The surface this nanobody covers spans helices, strands and adjoining loops, and is rich in arginine, with tyrosine, proline and valine in between. It belongs to an HTH hxlR-type domain-containing protein from Mycobacteriaceae.

Target: MFVAGRHVRSRPVRDVCALQAVLAIISNKWVPAVFEHLSGATELSYGDLYRRINGASRKMLSATLRNLVRDGLVQRSPRTGPPPQRVYYRLTNLGRSLVDSLDGLHAWADSHVHVIEAARQPRAD

Starting binder: QVQLVESGGGVVQPGRSLRLSCAASGSLGDSFTVGWYRQAPGKQRELVASIEVEEDITNYADSVKGRFTISRDNSKNTMYLQMNSLKPEDTAVYYCYAEREIEDDDDEPDLYGYWGQGTQVTVSS

The two are predicted to dock like this:
Amino acid sequence: MFVAGRHVRSRPVRDVCALQAVLAIISNKWVPAVFEHLSGATELSYGDLYRRINGASRKMLSATLRNLVRDGLVQRSPRTGPPPQRVYYRLTNLGRSLVDSLDGLHAWADSHVHVIEAARQPRAD
Amino acid sequence: QVQLVESGGGVVQPGRSLRLSCAASGSLGDSFTVGWYRQAPGKQRELVASIEVEEDITNYADSVKGRFTISRDNSKNTMYLQMNSLKPEDTAVYYCYAEREIEDDDDEPDLYGYWGQGTQVTVSS
């Protein structure tokens, strides 16, 4: 261990394949918006989500929801009562735990994105 | 409004096969998800098999994988459930289900779920 160096070898090496799989899910442009709106409600209909998520086409929203349902992060709740019945979506327990885990990243981004943006700007001496 | 009519249920011995059909009064091609659910006495209605229509992706409950096959015929607005190697635990009322998006420029586009009346499947020796 070098006195002037960092304690690099004390940090465990982590499997990045699992992290990369999760990052692929949230890298979809519409997933953060779906999570935001579902976090603020018990459940929302498809139309509620469509009206709240600016700029998403119906095709984009439906594909986003389908993938989140397939991944177990969102659940659909078809109703069995008298027709017509809307289809509702909600976060699963797994989906809520992922949203909660992302809160730290969100806070970091809010605090530091301006530093990243400033570093991208050309500097005048 | 979409009407769904199931047929093909009946009483069969274990190990035999049945084919369920579901005729729709509207286009299944406009649906997000079509499929079959079942409900045994005293239990909640559970997904058996589904098709995500736009991407033509099938899903199956673990309890039926390898034994049941869902398919559809777009030209006839009909979907099918081929049930092979039936077991007593498959005994239930089977319901056809479809989700249909309102596609015109109405004020409030949404996704609606529609159910058939159900057809009884009984597997007993």

Numbering is sequential along each chain, not an antibody scheme, and every change is in the binder. All structures and effects on binding are computed, reflecting a prediction model's judgment of the interface rather than measurement.

Q: What happens when CDR3 takes Pro109 to Tyr and Asp110 to Ile?

A: Predicted binding is much weaker, and no reliable pose emerges. Pro109 lay against target Tyr50 and Arg58, while Asp110 formed a salt bridge with target Arg86 and hydrogen bonds to Ser45 and the Gly47 backbone. An isoleucine side chain cannot make those bonds, a likely cost, though the bulky tyrosine may contribute.

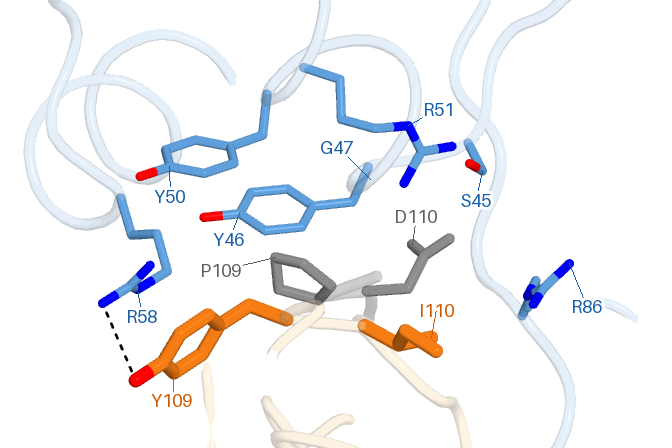
Asp110 to Ile and Pro109 to Tyr, with old side chains gray, new ones orange and target residues, including Ser45, Tyr50 and Arg86, blue. Here and below, any dashes link polar atoms that lie close in one sampled model; the text counts only contacts that most of the models share.

Q: What about Glu99 to Asp, Asp110 to Phe and Leu111 to Ile, all in CDR3?

A: Predicted affinity falls sharply, and the binder's placement is uncertain. Glu99 paired with Arg76 on a target strand, and Leu111 rested against target Tyr46 and Val87. A shorter acid, a reshaped hydrophobic side chain and the loss of the Asp110 carboxylate could each matter.

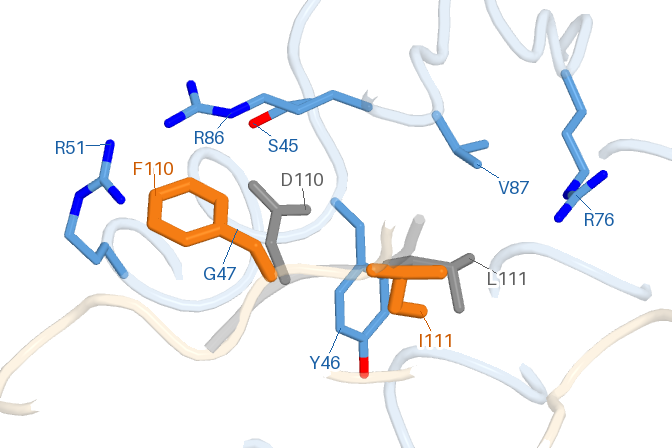
Leu111 to Ile and Asp110 to Phe near target Tyr46, Arg86 and Val87.

Q: How do Thr33 to Asn, Glu55 to Asp and Asp105 to Ser fare?

A: Predicted binding is improved, making this the incumbent, the best design so far and the base for further changes. In CDR1, Asn33 settles against target Arg76, which threonine only grazed. Asp55 in CDR2 keeps the salt bridge to target Arg66, and position 105 in CDR3 has no lasting contact either way. Framework Tyr37 also reaches target Pro78. A closer fit along the strand may explain the gain, despite binder Asp110 nearing the like-charged target Asp48.

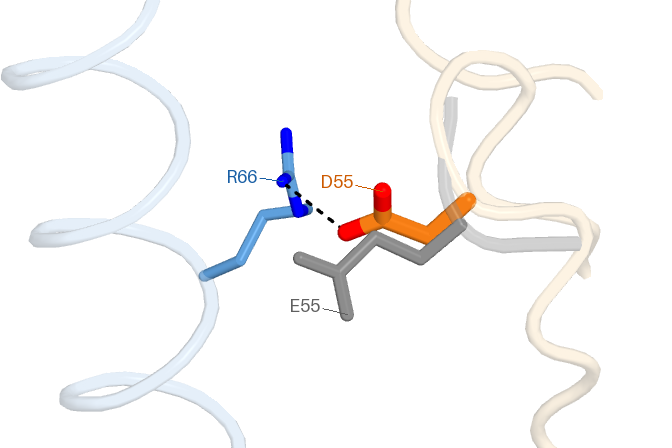
Glu55 to Asp beside target Arg66.

Q: What follows from Glu54 to Arg, Asp55 to Thr and Tyr112 to Arg?

A: The modelled interaction gets far weaker, with no dependable pose. The CDR2 acids paired with target Lys59 and Arg66, and Tyr112 in CDR3 lay along target Pro84, Gln85 and Arg86. Removing acids while adding arginines probably brings repulsion from this positive surface.

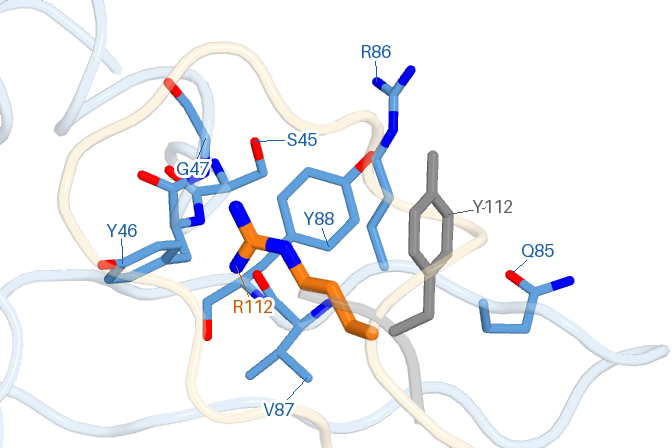
Tyr112 to Arg, laid onto the earlier design's pose, near target Gln85, Arg86 and Val87.

Q: What do Phe32 to Ser and Asn33 to Tyr do in CDR1?

A: The pair is computed to be strongly unfavorable. Phe32 touched target Tyr46 and Ser62, and Asn33 met target Arg76. Serine may leave a gap, or tyrosine may fit poorly, but there is no trustworthy pose to check.

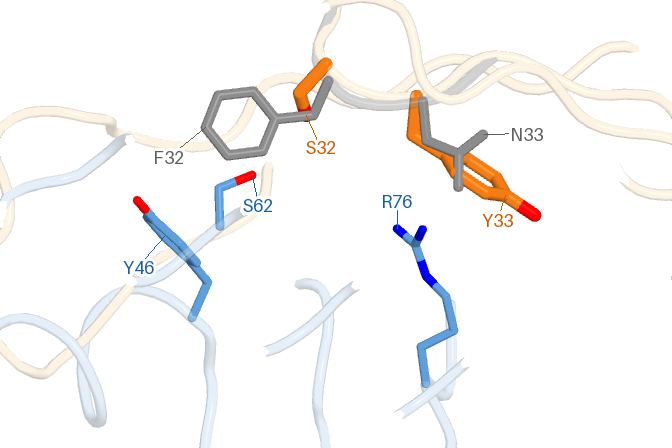
Phe32 to Ser and Asn33 to Tyr, laid onto the earlier design's pose, with target Tyr46, Ser62 and Arg76.

Q: And Phe32 to Ile, Glu52 to Gly and Glu108 to Asp?

A: Predicted binding is greatly reduced, and the pose is unresolved. Glu52 in CDR2 bridged to target Arg66 and Arg70, whereas Glu108 in CDR3 had no stable partner. Losing those salt bridges is a plausible cause, as is losing the Phe32 ring.

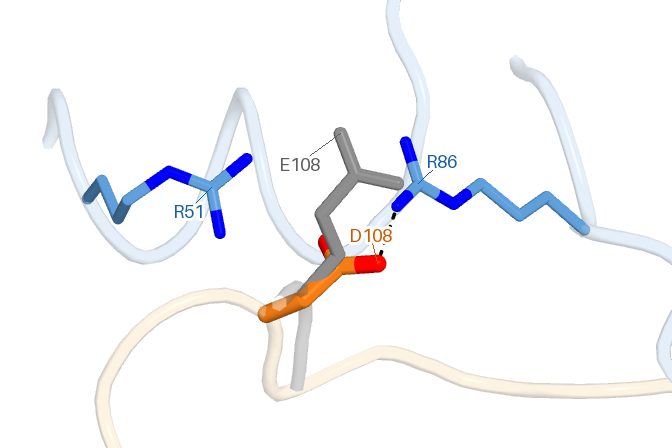
Glu108 to Asp with target Arg51 and Arg86.

Q: What comes of Ile57 to Phe in CDR2 and Pro109 to Val in CDR3?

A: Predicted affinity rises, and this becomes the incumbent. Phe57 lies against target Arg70, which isoleucine scarcely reached; aromatic rings suit arginine's flat charged group. Val109 keeps the backbone hydrogen bond to target Arg51 and adds contact with Tyr50 and Arg58. Elsewhere, binder Glu108 pairs with target Arg51 and binder Glu101 trades contact with target Arg58 for a hydrogen bond to Tyr46. Such gains apparently outweigh the lost salt bridges from binder Glu54 and Asp55.

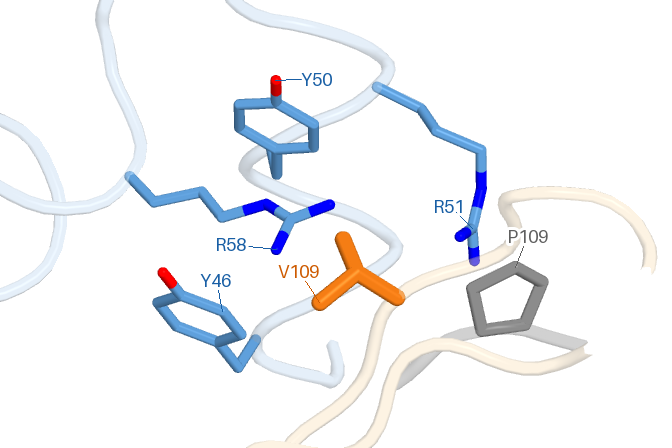
Pro109 to Val among target Tyr46, Tyr50, Arg51 and Arg58.

Q: How does the design respond to Ser31 to Ile, Glu99 to Leu and Leu111 to Ala?

A: Predicted binding is far weaker, and the pose shifts. Position 31 in CDR1 still makes no consistent contact. Leu99 touches target Pro78 and Val87 but cannot form the salt bridge to Arg76. Ala111 keeps its backbone bond to target Val87 yet loses Tyr46 and Tyr89. Either loss could loosen CDR3.

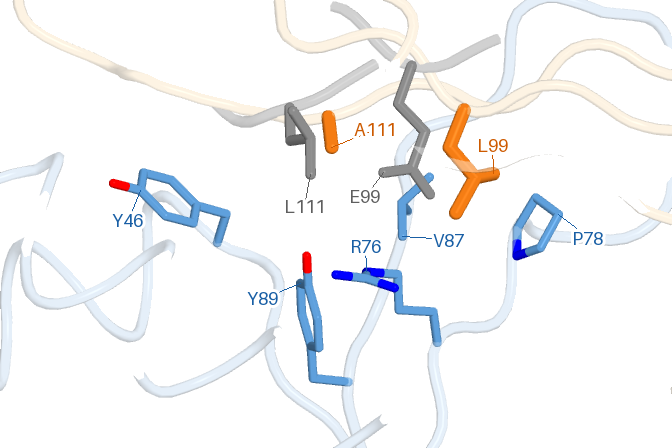
Leu111 to Ala and Glu99 to Leu with target Tyr46, Arg76, Val87 and Tyr89.

Q: What about just Glu99 to Leu and Leu111 to Ala?

A: Predicted affinity again drops steeply, this time without a credible pose. These changes are therefore enough without Ile31, presumably by removing a charge pair and hydrophobic bulk, though this step cannot divide the cost between them.

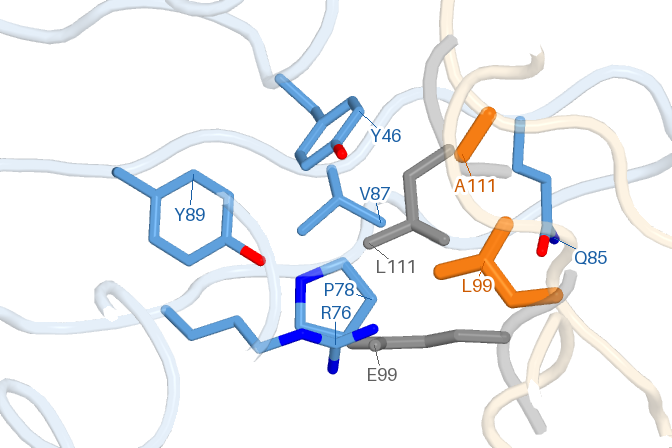
Leu111 to Ala and Glu99 to Leu near target Arg76, Pro78, Gln85 and Val87.

Q: What if Leu111 to Ala comes with Glu101 to Leu?

A: This is computed to be highly unfavorable. Leu101 in CDR3 gives up the hydrogen bond to target Tyr46 but touches both that ring and Arg58. Ala111 loses target Tyr89, and binder Asn33 leaves target Arg76. Alanine at 111, shared with the previous two steps, is the leading suspect.

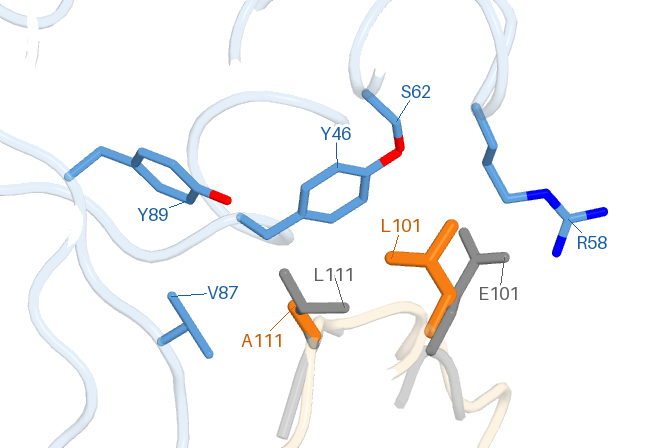
Leu111 to Ala and Glu101 to Leu with target Tyr46, Arg58, Val87 and Tyr89.

Q: What is the effect of Asn33 to Trp, Glu101 to Met and Asp110 to Arg?

A: Predicted binding is reduced. Trp33 still meets target Arg76, and Met101 lies against target Tyr46 and Arg58. Arg110, however, forfeits aspartate's hydrogen bonds and puts positive charge beside target Arg86, the likeliest source of the decline.

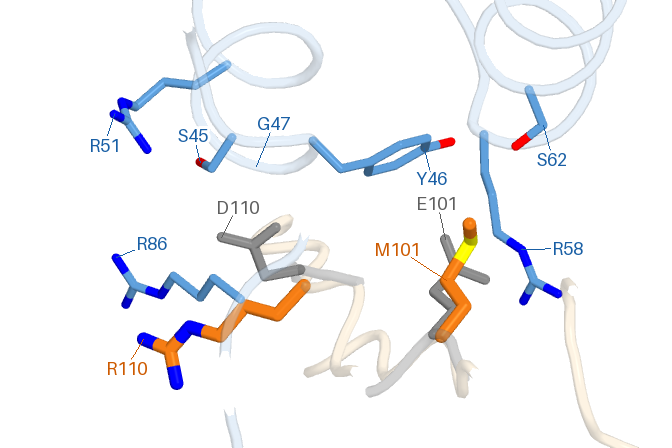
Asp110 to Arg and Glu101 to Met near target Ser45, Tyr46, Arg58 and Arg86.

Q: How do Phe32 to Leu, Glu101 to Leu and Gly113 to Ala fare?

A: The modelled interaction gets stronger, giving a new incumbent. Ala113 in CDR3 retains the backbone hydrogen bond to target Gln85 and adds contact with Pro78, a nonpolar partner for its methyl group. Leu101 rests on target Tyr46 without the former hydrogen bond, Leu32 only brushes target Ser62, and binder Glu54 gains a salt bridge to target Arg66. No change can be credited alone, but Leu101's presence here further implicates Ala111 in the earlier loss.

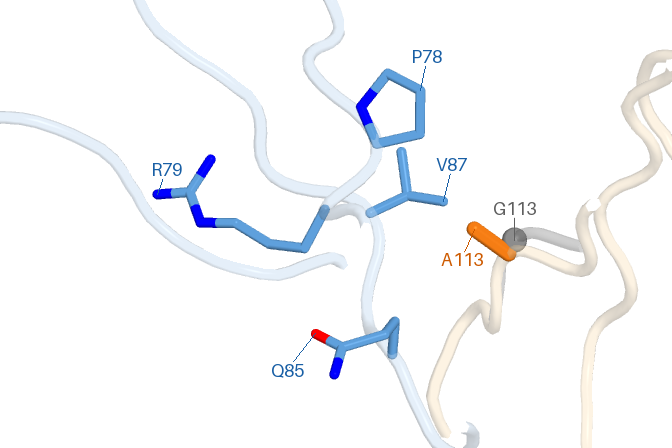
Gly113 to Ala with target Pro78, Arg79, Gln85 and Val87.

Q: What happens with Glu52 to Asp, Phe57 to Asn and Leu111 to Val?

A: Predicted binding is essentially unchanged, so the incumbent stays. Asp52 still pairs with target Arg70 and adds Arg76, while Asn57 maintains contact with that same Arg70. Val111 loses target Tyr89 but keeps Tyr46 and Val87, and other contacts come and go. Since Ala111 also lost Tyr89, that contact alone cannot explain their difference; valine's greater bulk may help.

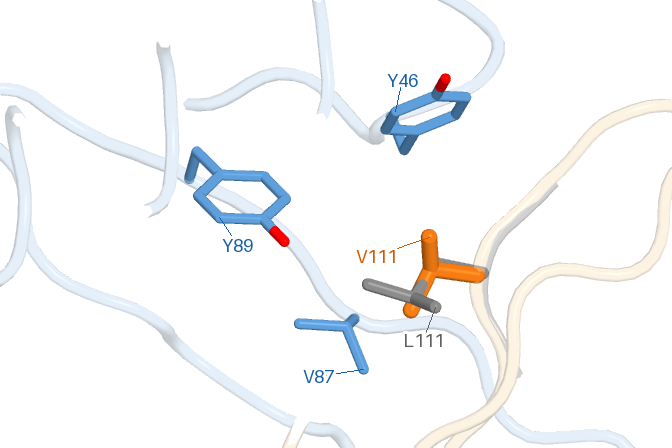
Leu111 to Val beside target Tyr46, Val87 and Tyr89.

Q: What do Ile102 to Val, Asp104 to Glu and Glu108 to Asp do in CDR3?

A: Predicted affinity holds about level, and the incumbent is kept. Positions 102 and 104 have no persistent target contact before or after. The shorter Asp108 loses the salt bridge to target Arg51, suggesting that this pairing adds little.

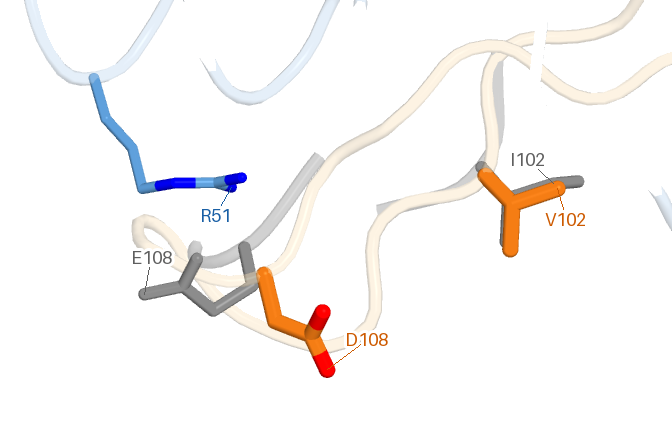
Glu108 to Asp and Ile102 to Val with target Arg51.

Q: And Glu108 to Asp with Tyr112 to Phe?

A: The modelled interaction stays much the same, and neither change is carried forward. Asp108 again gives up target Arg51. Phe112 lies against target Pro84 and Arg86 as tyrosine did, so the hydroxyl appears dispensable.

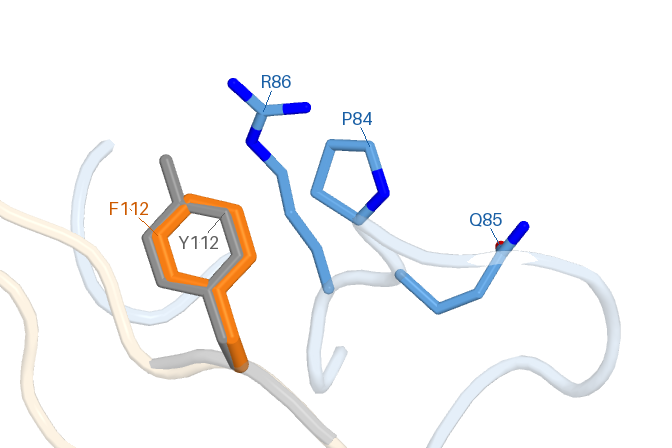
Tyr112 to Phe alongside target Pro84, Gln85 and Arg86.

The best design overall carries Phe32 to Leu, Thr33 to Asn, Glu55 to Asp, Ile57 to Phe, Glu101 to Leu, Asp105 to Ser, Pro109 to Val and Gly113 to Ala. Its predicted binding is much stronger than the starting binder's, and its interface is modelled with confidence.

Final binder: QVQLVESGGGVVQPGRSLRLSCAASGSLGDSLNVGWYRQAPGKQRELVASIEVEDDFTNYADSVKGRFTISRDNSKNTMYLQMNSLKPEDTAVYYCYAERLIEDSDDEVDLYAYWGQGTQVTVSS

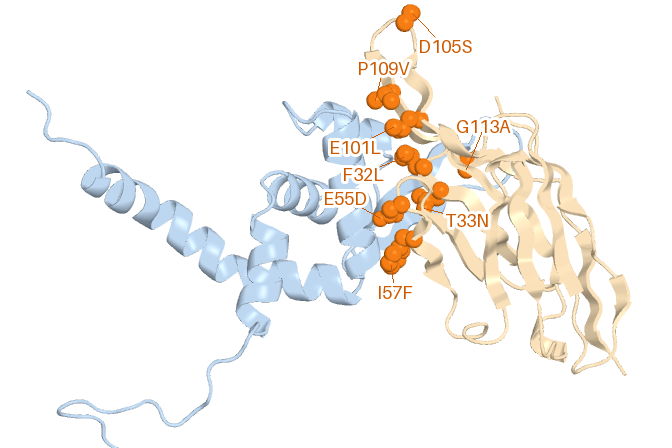
The whole final complex, with the target pale blue, the binder pale orange and side chains that differ from the start as orange spheres.

Against this target, the predictions favor acids facing the arginines, combined with snug hydrophobic contacts. CDR3 appears to carry most of the interface: Asp110 engages target Ser45, Gly47 and Arg86, Glu99 pairs with target Arg76, and the backbone at 111 and 113 bonds to the target strand at Val87 and Gln85. The favored designs have leucine or valine at 111, an aromatic ring at 112, valine at 109, leucine at 101 and alanine at 113, although all changes were tested in groups.

In CDR2, the predictions favor acids at 52, 54 and 55 facing target Arg66 and Arg70, with phenylalanine or asparagine accommodated at 57. Framework Tyr37, Arg45 and Trp115 cover the target from Pro78 to Thr80. The changes to avoid, each seen in designs with weaker predicted binding, are replacing Asp110 or Glu99, shrinking position 111 to alanine, stripping acids from CDR2 and adding positive charge opposite the target's arginines.